Interviewer: Which surface does the binder cover? The target is a Nudix hydrolase domain-containing protein from Pseudomonadota, and the design is a 65-residue minibinder.

Target sequence: MVNYVTGFMLSNDGQRVVLIRKRQPSWQQGRLNGVGGKIEPGETPAQAMAREFLEETGVQTDPASWQLFVELDESGLACVYFFFCRDDAAVMAARTMEAEPVEIHAVQPLPDDVLHNLRWLIPMALDPQLVFSQPARLVERVRAVSAPAAAGRT

Starting binder: MLIIRLEVPKKQAEFALNHIQSFLDEQARIIDEAGDDDEEEKFIEFKGKFVHPRDVKIEVEILDD

Designer: It covers a strand and the helical face beside it. The binder's first strand pairs with target residues R137 to R141, while its helix lies across the target's H116 to M124 and the loop that follows. Every structure here, and every gain, loss or tie, is a computational estimate rather than a measurement.

Interviewer: Is the variant with Q12V, H19Y and G48I predicted to be a stronger binder?

Designer: No, it is predicted to be far weaker, with no reliable placement on the target. In the starting design, our reference until something beats it, helix residues Q12 and H19 hydrogen-bond to the target's V131 backbone and D127, respectively. Valine's side chain cannot make the first bond, and isoleucine may strain the binder loop at G48, but the effects cannot be separated.

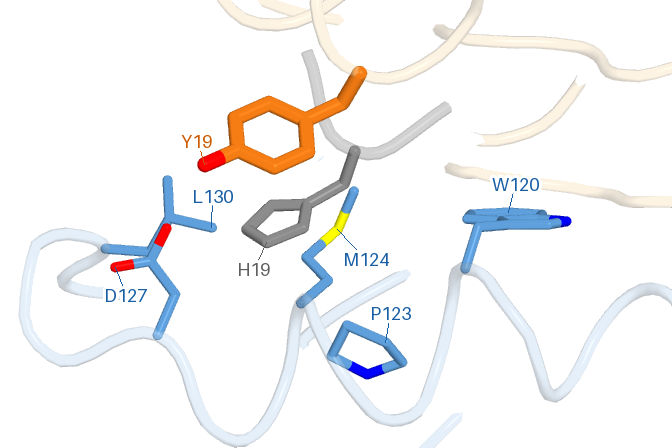
H19Y laid onto the reference pose near target P123, M124 and D127, with the old side chain gray, the new one orange and target residues blue. The close-ups each come from a single predicted structure, whose polar contacts are dashed; the discussion ignores those that don't recur across predictions.

Interviewer: Is I3D with F23A expected to bind less well than the reference?

Designer: Yes, weaker binding is predicted. On the binder's first strand, D3 keeps the backbone bond to target R141 and adds a salt bridge to R143. On its helix, F23 rests against target H116, R119 and W120, whereas alanine reaches only R119. Losing the ring probably outweighs the new charge pair.

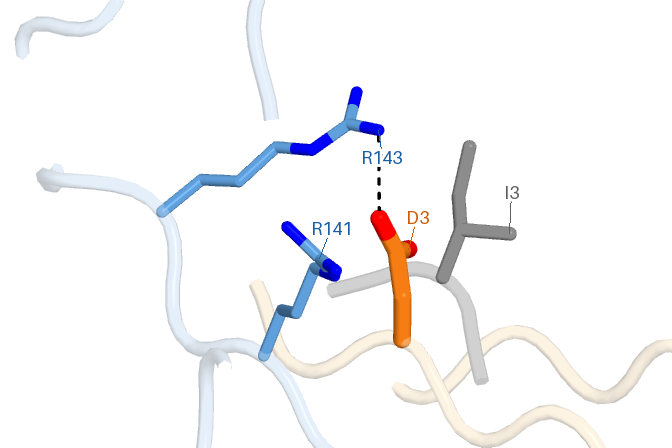
I3D beside target R141 and R143.

Interviewer: What is the expected outcome of I4H with R5L?

Designer: Likely severely impaired relative to the reference, and no dependable complex emerges. Binder I4 normally lies against target L138 and E140, where a polar histidine may fit poorly. R5L removes a positive charge near target R137 and R141, which should ease repulsion, but any benefit is hidden.

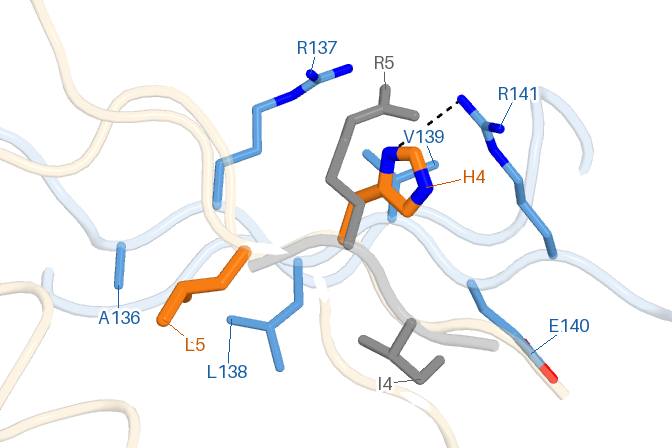
I4H and R5L along the target stretch from A136 to R141.

Interviewer: Would Q12V with F23Y make the binder better?

Designer: Probably not; it looks far worse in the prediction. Binder Y23 keeps the ring's contacts and adds a hydrogen bond to target H116, although binder E45 loses its own bond to that histidine. V12 still touches target L130 but gives up the bond to V131. That loss is a plausible cause, though the tyrosine may contribute.

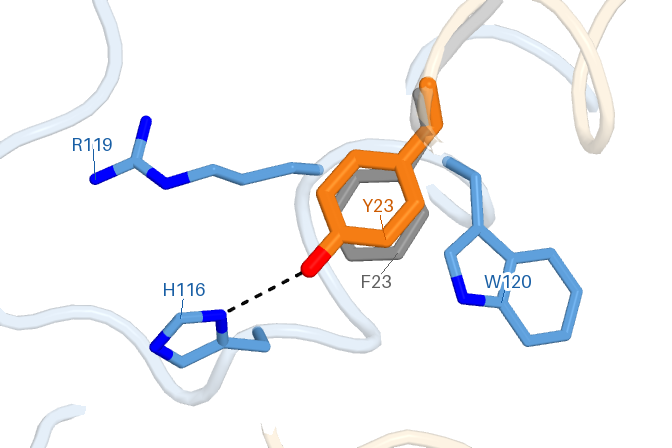
F23Y among target H116, R119 and W120.

Interviewer: Could L6H, F46Y and E59D give the binder a tighter modelled hold?

Designer: No, a much looser hold is predicted, without a trustworthy pose. In the reference, these three strand residues meet target L138, W120 and R141, respectively. The first two substitutions bring polar groups into hydrophobic contacts, which may be costly, and the third shortens a salt-bridging side chain.

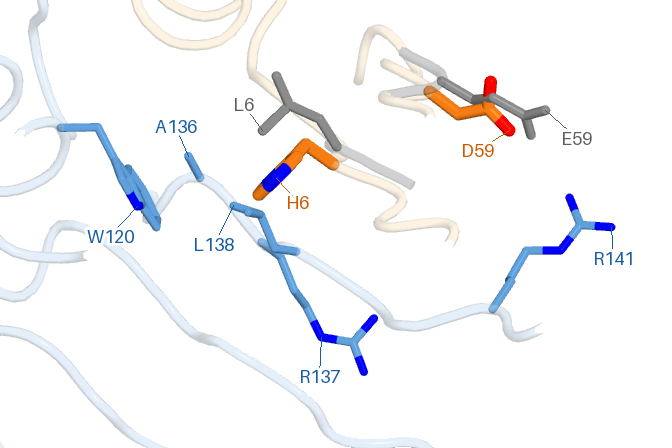
L6H and E59D laid onto the reference pose near target W120, L138 and R141.

Interviewer: Is the I3L, E7N and F23I variant expected to be a stronger binder?

Designer: No, it is computed to be much weaker, and its position is uncertain. Binder I3 and E7 normally pair through their backbones with target R141 and R137. Asparagine removes the charge that attracts R137, while isoleucine at 23 replaces the flat ring against target W120. Either could matter, as could the reshaping at 3.

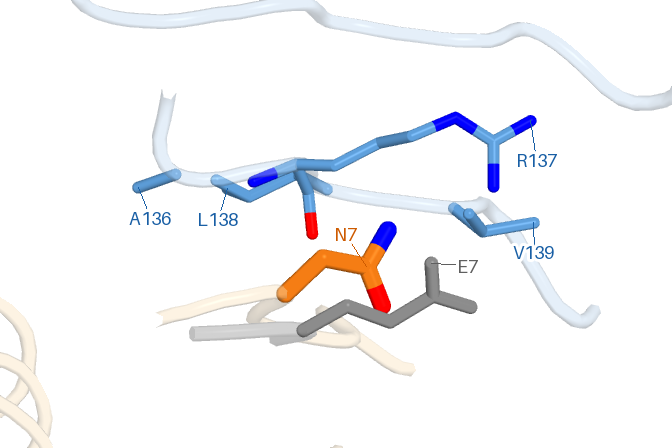
E7N laid onto the reference pose beside target A136 to V139.

Interviewer: Is poorer binding expected from M1I with E59M?

Designer: Yes, far poorer binding is predicted. The binder's first residue goes from no steady contact to grazing target V142, R143 and V145. On its fourth strand, M59 loses the salt bridge to target R141. These modest changes do not readily explain so large a drop.

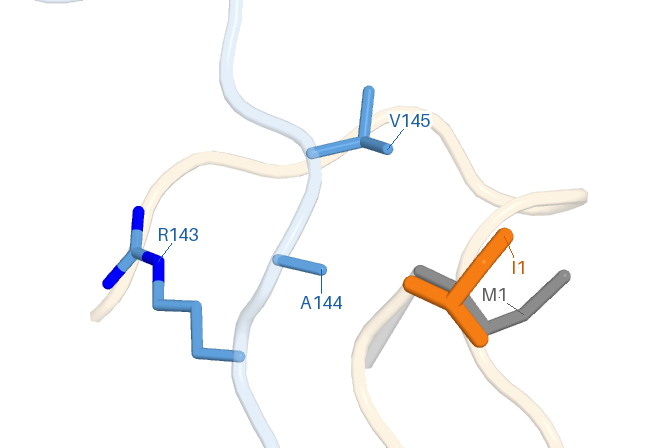
M1I near target R143, A144 and V145.

Interviewer: How is I20N with F50H expected to compare with the reference?

Designer: Likely much impaired, with no convincing docked arrangement. Binder I20 reaches from the helix into a hydrophobic patch of target W120, M124 and L138, where an amide would probably shed water without finding good partners. Binder F50 has no steady target contact, though replacing it could disturb the fold.

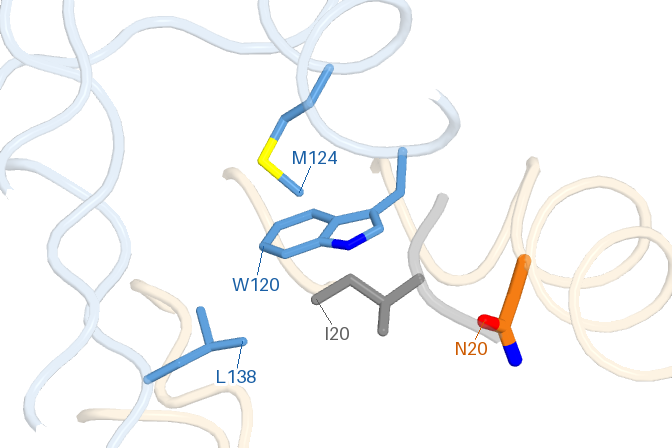
I20N laid onto the reference pose among target W120, M124 and L138.

Interviewer: Would F15M with L63D improve the binder?

Designer: Probably not; the modelled result is far worse. Binder M15 meets target Q129 and L130 as the phenylalanine does, and loop position 63 only brushes target Q134 either way. The contacts leave this unexplained, although a flexible chain may cover that surface less well than a ring.

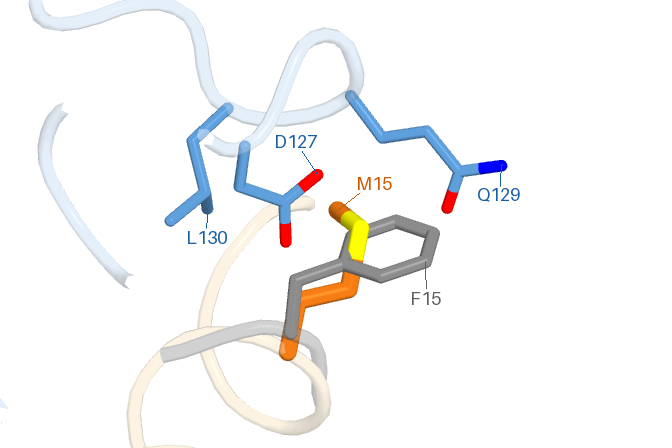
F15M beside target D127, Q129 and L130.

Interviewer: Could I3M with E7D tighten the computed hold?

Designer: No, the predicted hold is far looser. Binder M3 retains its contacts with target R141. D7 keeps the backbone bond and salt bridge to target R137 but no longer nestles against it, and binder P9 leaves target Q134. Shorter reach at 7 may hurt, as may losing the strand-favoring isoleucine.

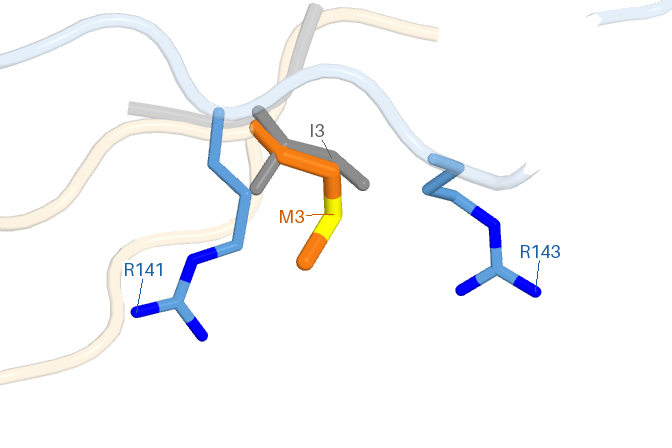
I3M next to target R141 and R143.

Interviewer: Is the variant with Q12N and D64P modelled as a stronger binder?

Designer: Yes, it is predicted to be stronger, and both substitutions carry forward into the new reference. Binder N12 is a shorter amide that still touches target L130 and bonds to the V131 backbone. Near the binder's end, D64 has no steady contact, whereas P64 makes a backbone hydrogen bond to target Q134. Proline may steady that tail, but neither change is tested alone.

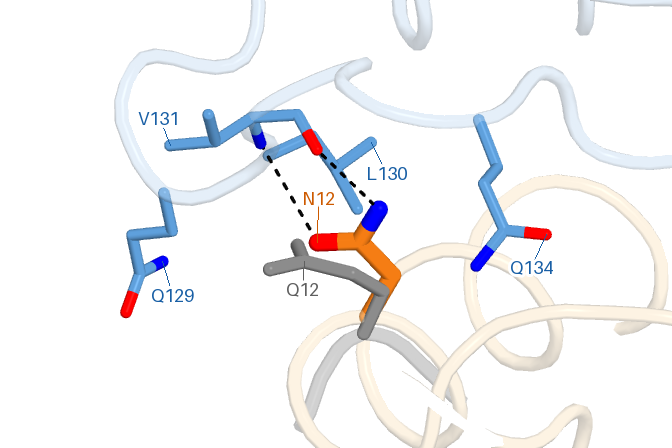
Q12N with target Q129, L130, V131 and Q134.

Interviewer: Would H19Y with K47F be expected to bind less well than this reference?

Designer: No, comparable binding is predicted, so neither is kept. Binder Y19 preserves the bond to target D127 and the packing against P123 and M124, and adds L130. In the binder loop, F47 trades lysine's hydrogen bond to the target's D73 backbone for broader contact with L72 to E74. Binder I20 and F46 each lose some packing, so gains and losses may cancel.

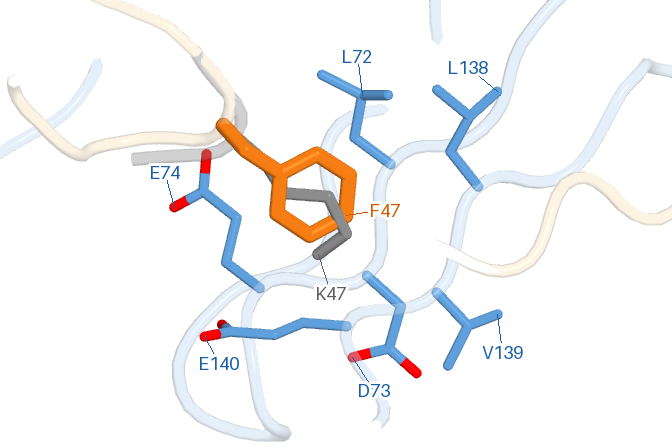
K47F between target L72 to E74 and L138 to E140.

Interviewer: What outcome is expected for E7W, F43Q and K47M?

Designer: Improved binding is predicted, and this variant becomes the reference. Binder W7 keeps the backbone bond to target R137 and lies against the arginine instead of forming a salt bridge. M47 gives up the bond to target D73 and settles among L72, L138 and V139, which plausibly suit a nonpolar chain. Q43 loses only a glancing contact with target H116. The credit belongs to the set.

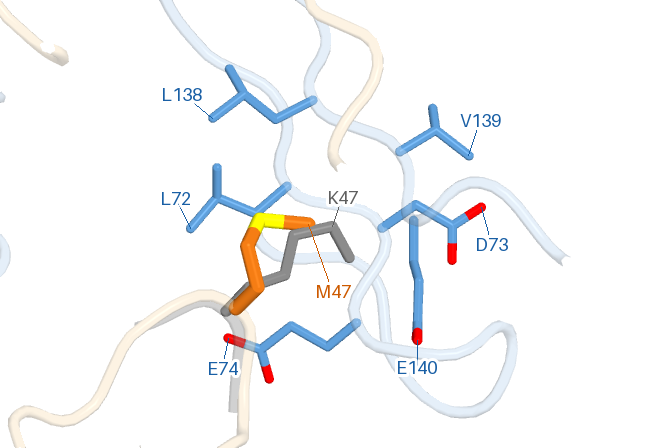
K47M near target L72, D73, L138 and V139.

Interviewer: Would W7E with M47V make the binder better?

Designer: Probably not; predicted binding looks unchanged, and W7 and M47 stay. Binder E7 restores the salt bridge to target R137, while the smaller V47 reaches only target L138. Unless the two effects offset each other, this suggests that neither tryptophan nor methionine is specifically required.

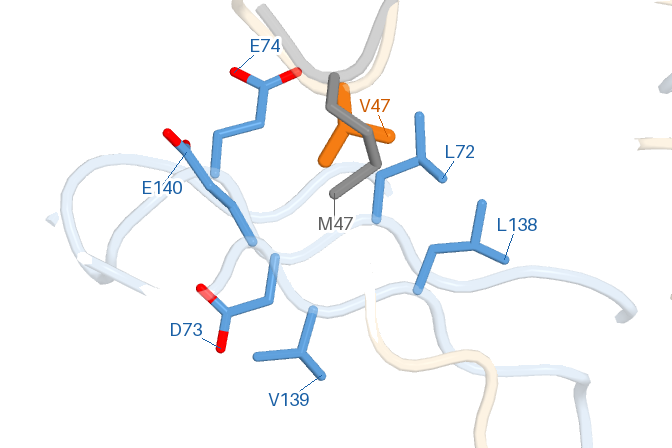
M47V with target L72, L138 and V139.

Interviewer: Could H19N with F46Y give a firmer predicted grip?

Designer: No, the computed grip is much looser, and no pose is credible. Asparagine may be too short to reproduce binder H19's bond to target D127 and its packing against P123 and M124. F46Y again adds a hydroxyl to the ring facing target W120, so either could be responsible.

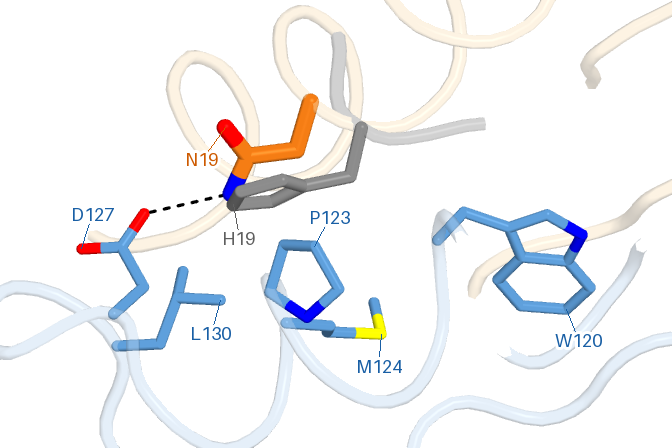
H19N near target P123, M124 and D127.

Interviewer: Is the H19F and I44A variant expected to bind more strongly?

Designer: No, it is predicted to bind far more weakly, with its placement unresolved. Unlike histidine or tyrosine, phenylalanine at binder position 19 cannot hydrogen-bond to target D127. Alanine also trims binder I44, which leans on target H116 from the second strand. Both losses may count.

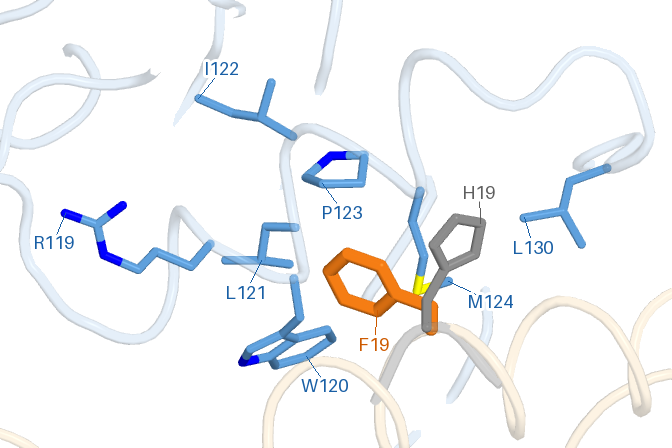
H19F laid onto the reference pose near target W120, P123, M124 and L130.

Interviewer: Is weaker binding predicted for E41Q with E59Y?

Designer: No, similar binding is expected, and the reference stands. Binder loop position 41 makes no steady contact either way. Y59 forfeits the salt bridge to target R141 at no apparent cost, which suggests that losing this bridge does not by itself explain the result for M1I with E59M.

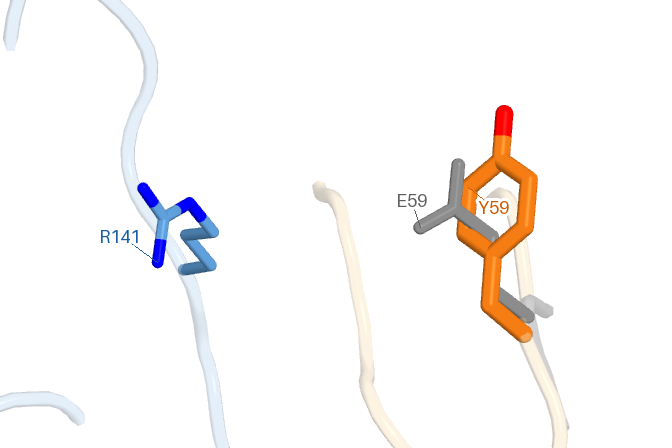
E59Y beside target R141.

Interviewer: What is the expectation for F15Y with F46Y?

Designer: Likely greatly impaired relative to the reference. Binder Y15 still meets target Q129 and L130, but Y46 leaves target W120 for E140, and binder I4 loses its packing against V139 and E140. Every variant containing F46Y fares badly, which casts suspicion on that hydroxyl, though it always comes with other substitutions.

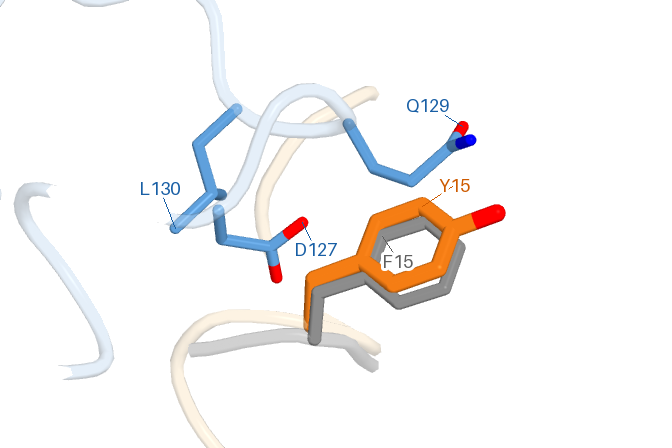
F15Y alongside target D127, Q129 and L130.

Interviewer: Which design comes out best overall?

Designer: The one carrying E7W, Q12N, F43Q, K47M and D64P. It is predicted to bind far better than the start, with a confidently modelled interface.

Its sequence: MLIIRLWVPKKNAEFALNHIQSFLDEQARIIDEAGDDDEEEKQIEFMGKFVHPRDVKIEVEILPD

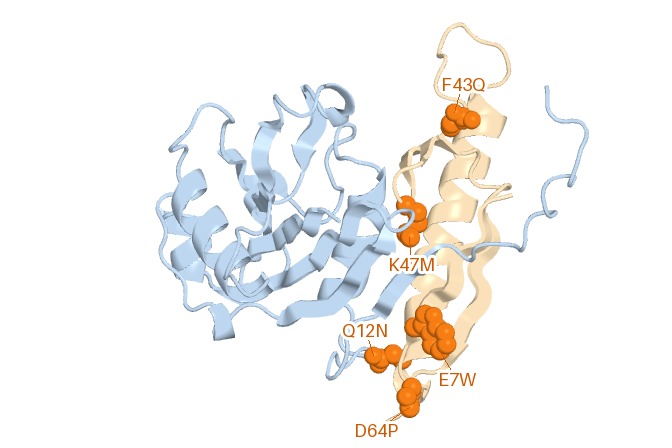
The whole final complex, with the target pale blue, the binder pale orange and the side chains that differ from the start as orange spheres.

Interviewer: So what does this target want from a binder?

Designer: The predictions favor a strand whose backbone at positions 3, 5 and 7 pairs with target R141, V139 and R137. Beside it, they favor hydrophobic cover for target W120 and L138, supplied by binder I4, L6, I20, F23 and F46, with I44 against target H116.

Along the binder's helix, they favor an amide at 12 for the target's V131 backbone, phenylalanine at 15 against target Q129 and L130, and a hydrogen-bonding ring at 19 for target D127. A nonpolar residue at binder position 47 and proline at 64 accompany the gains, while the salt bridges from 7 and 59 appear dispensable.

They disfavor polar groups in the hydrophobic center, loss of the ring at 23, and side chains unable to hydrogen-bond at 12 or 19. Because the substitutions come in groups, each of these preferences remains an inference.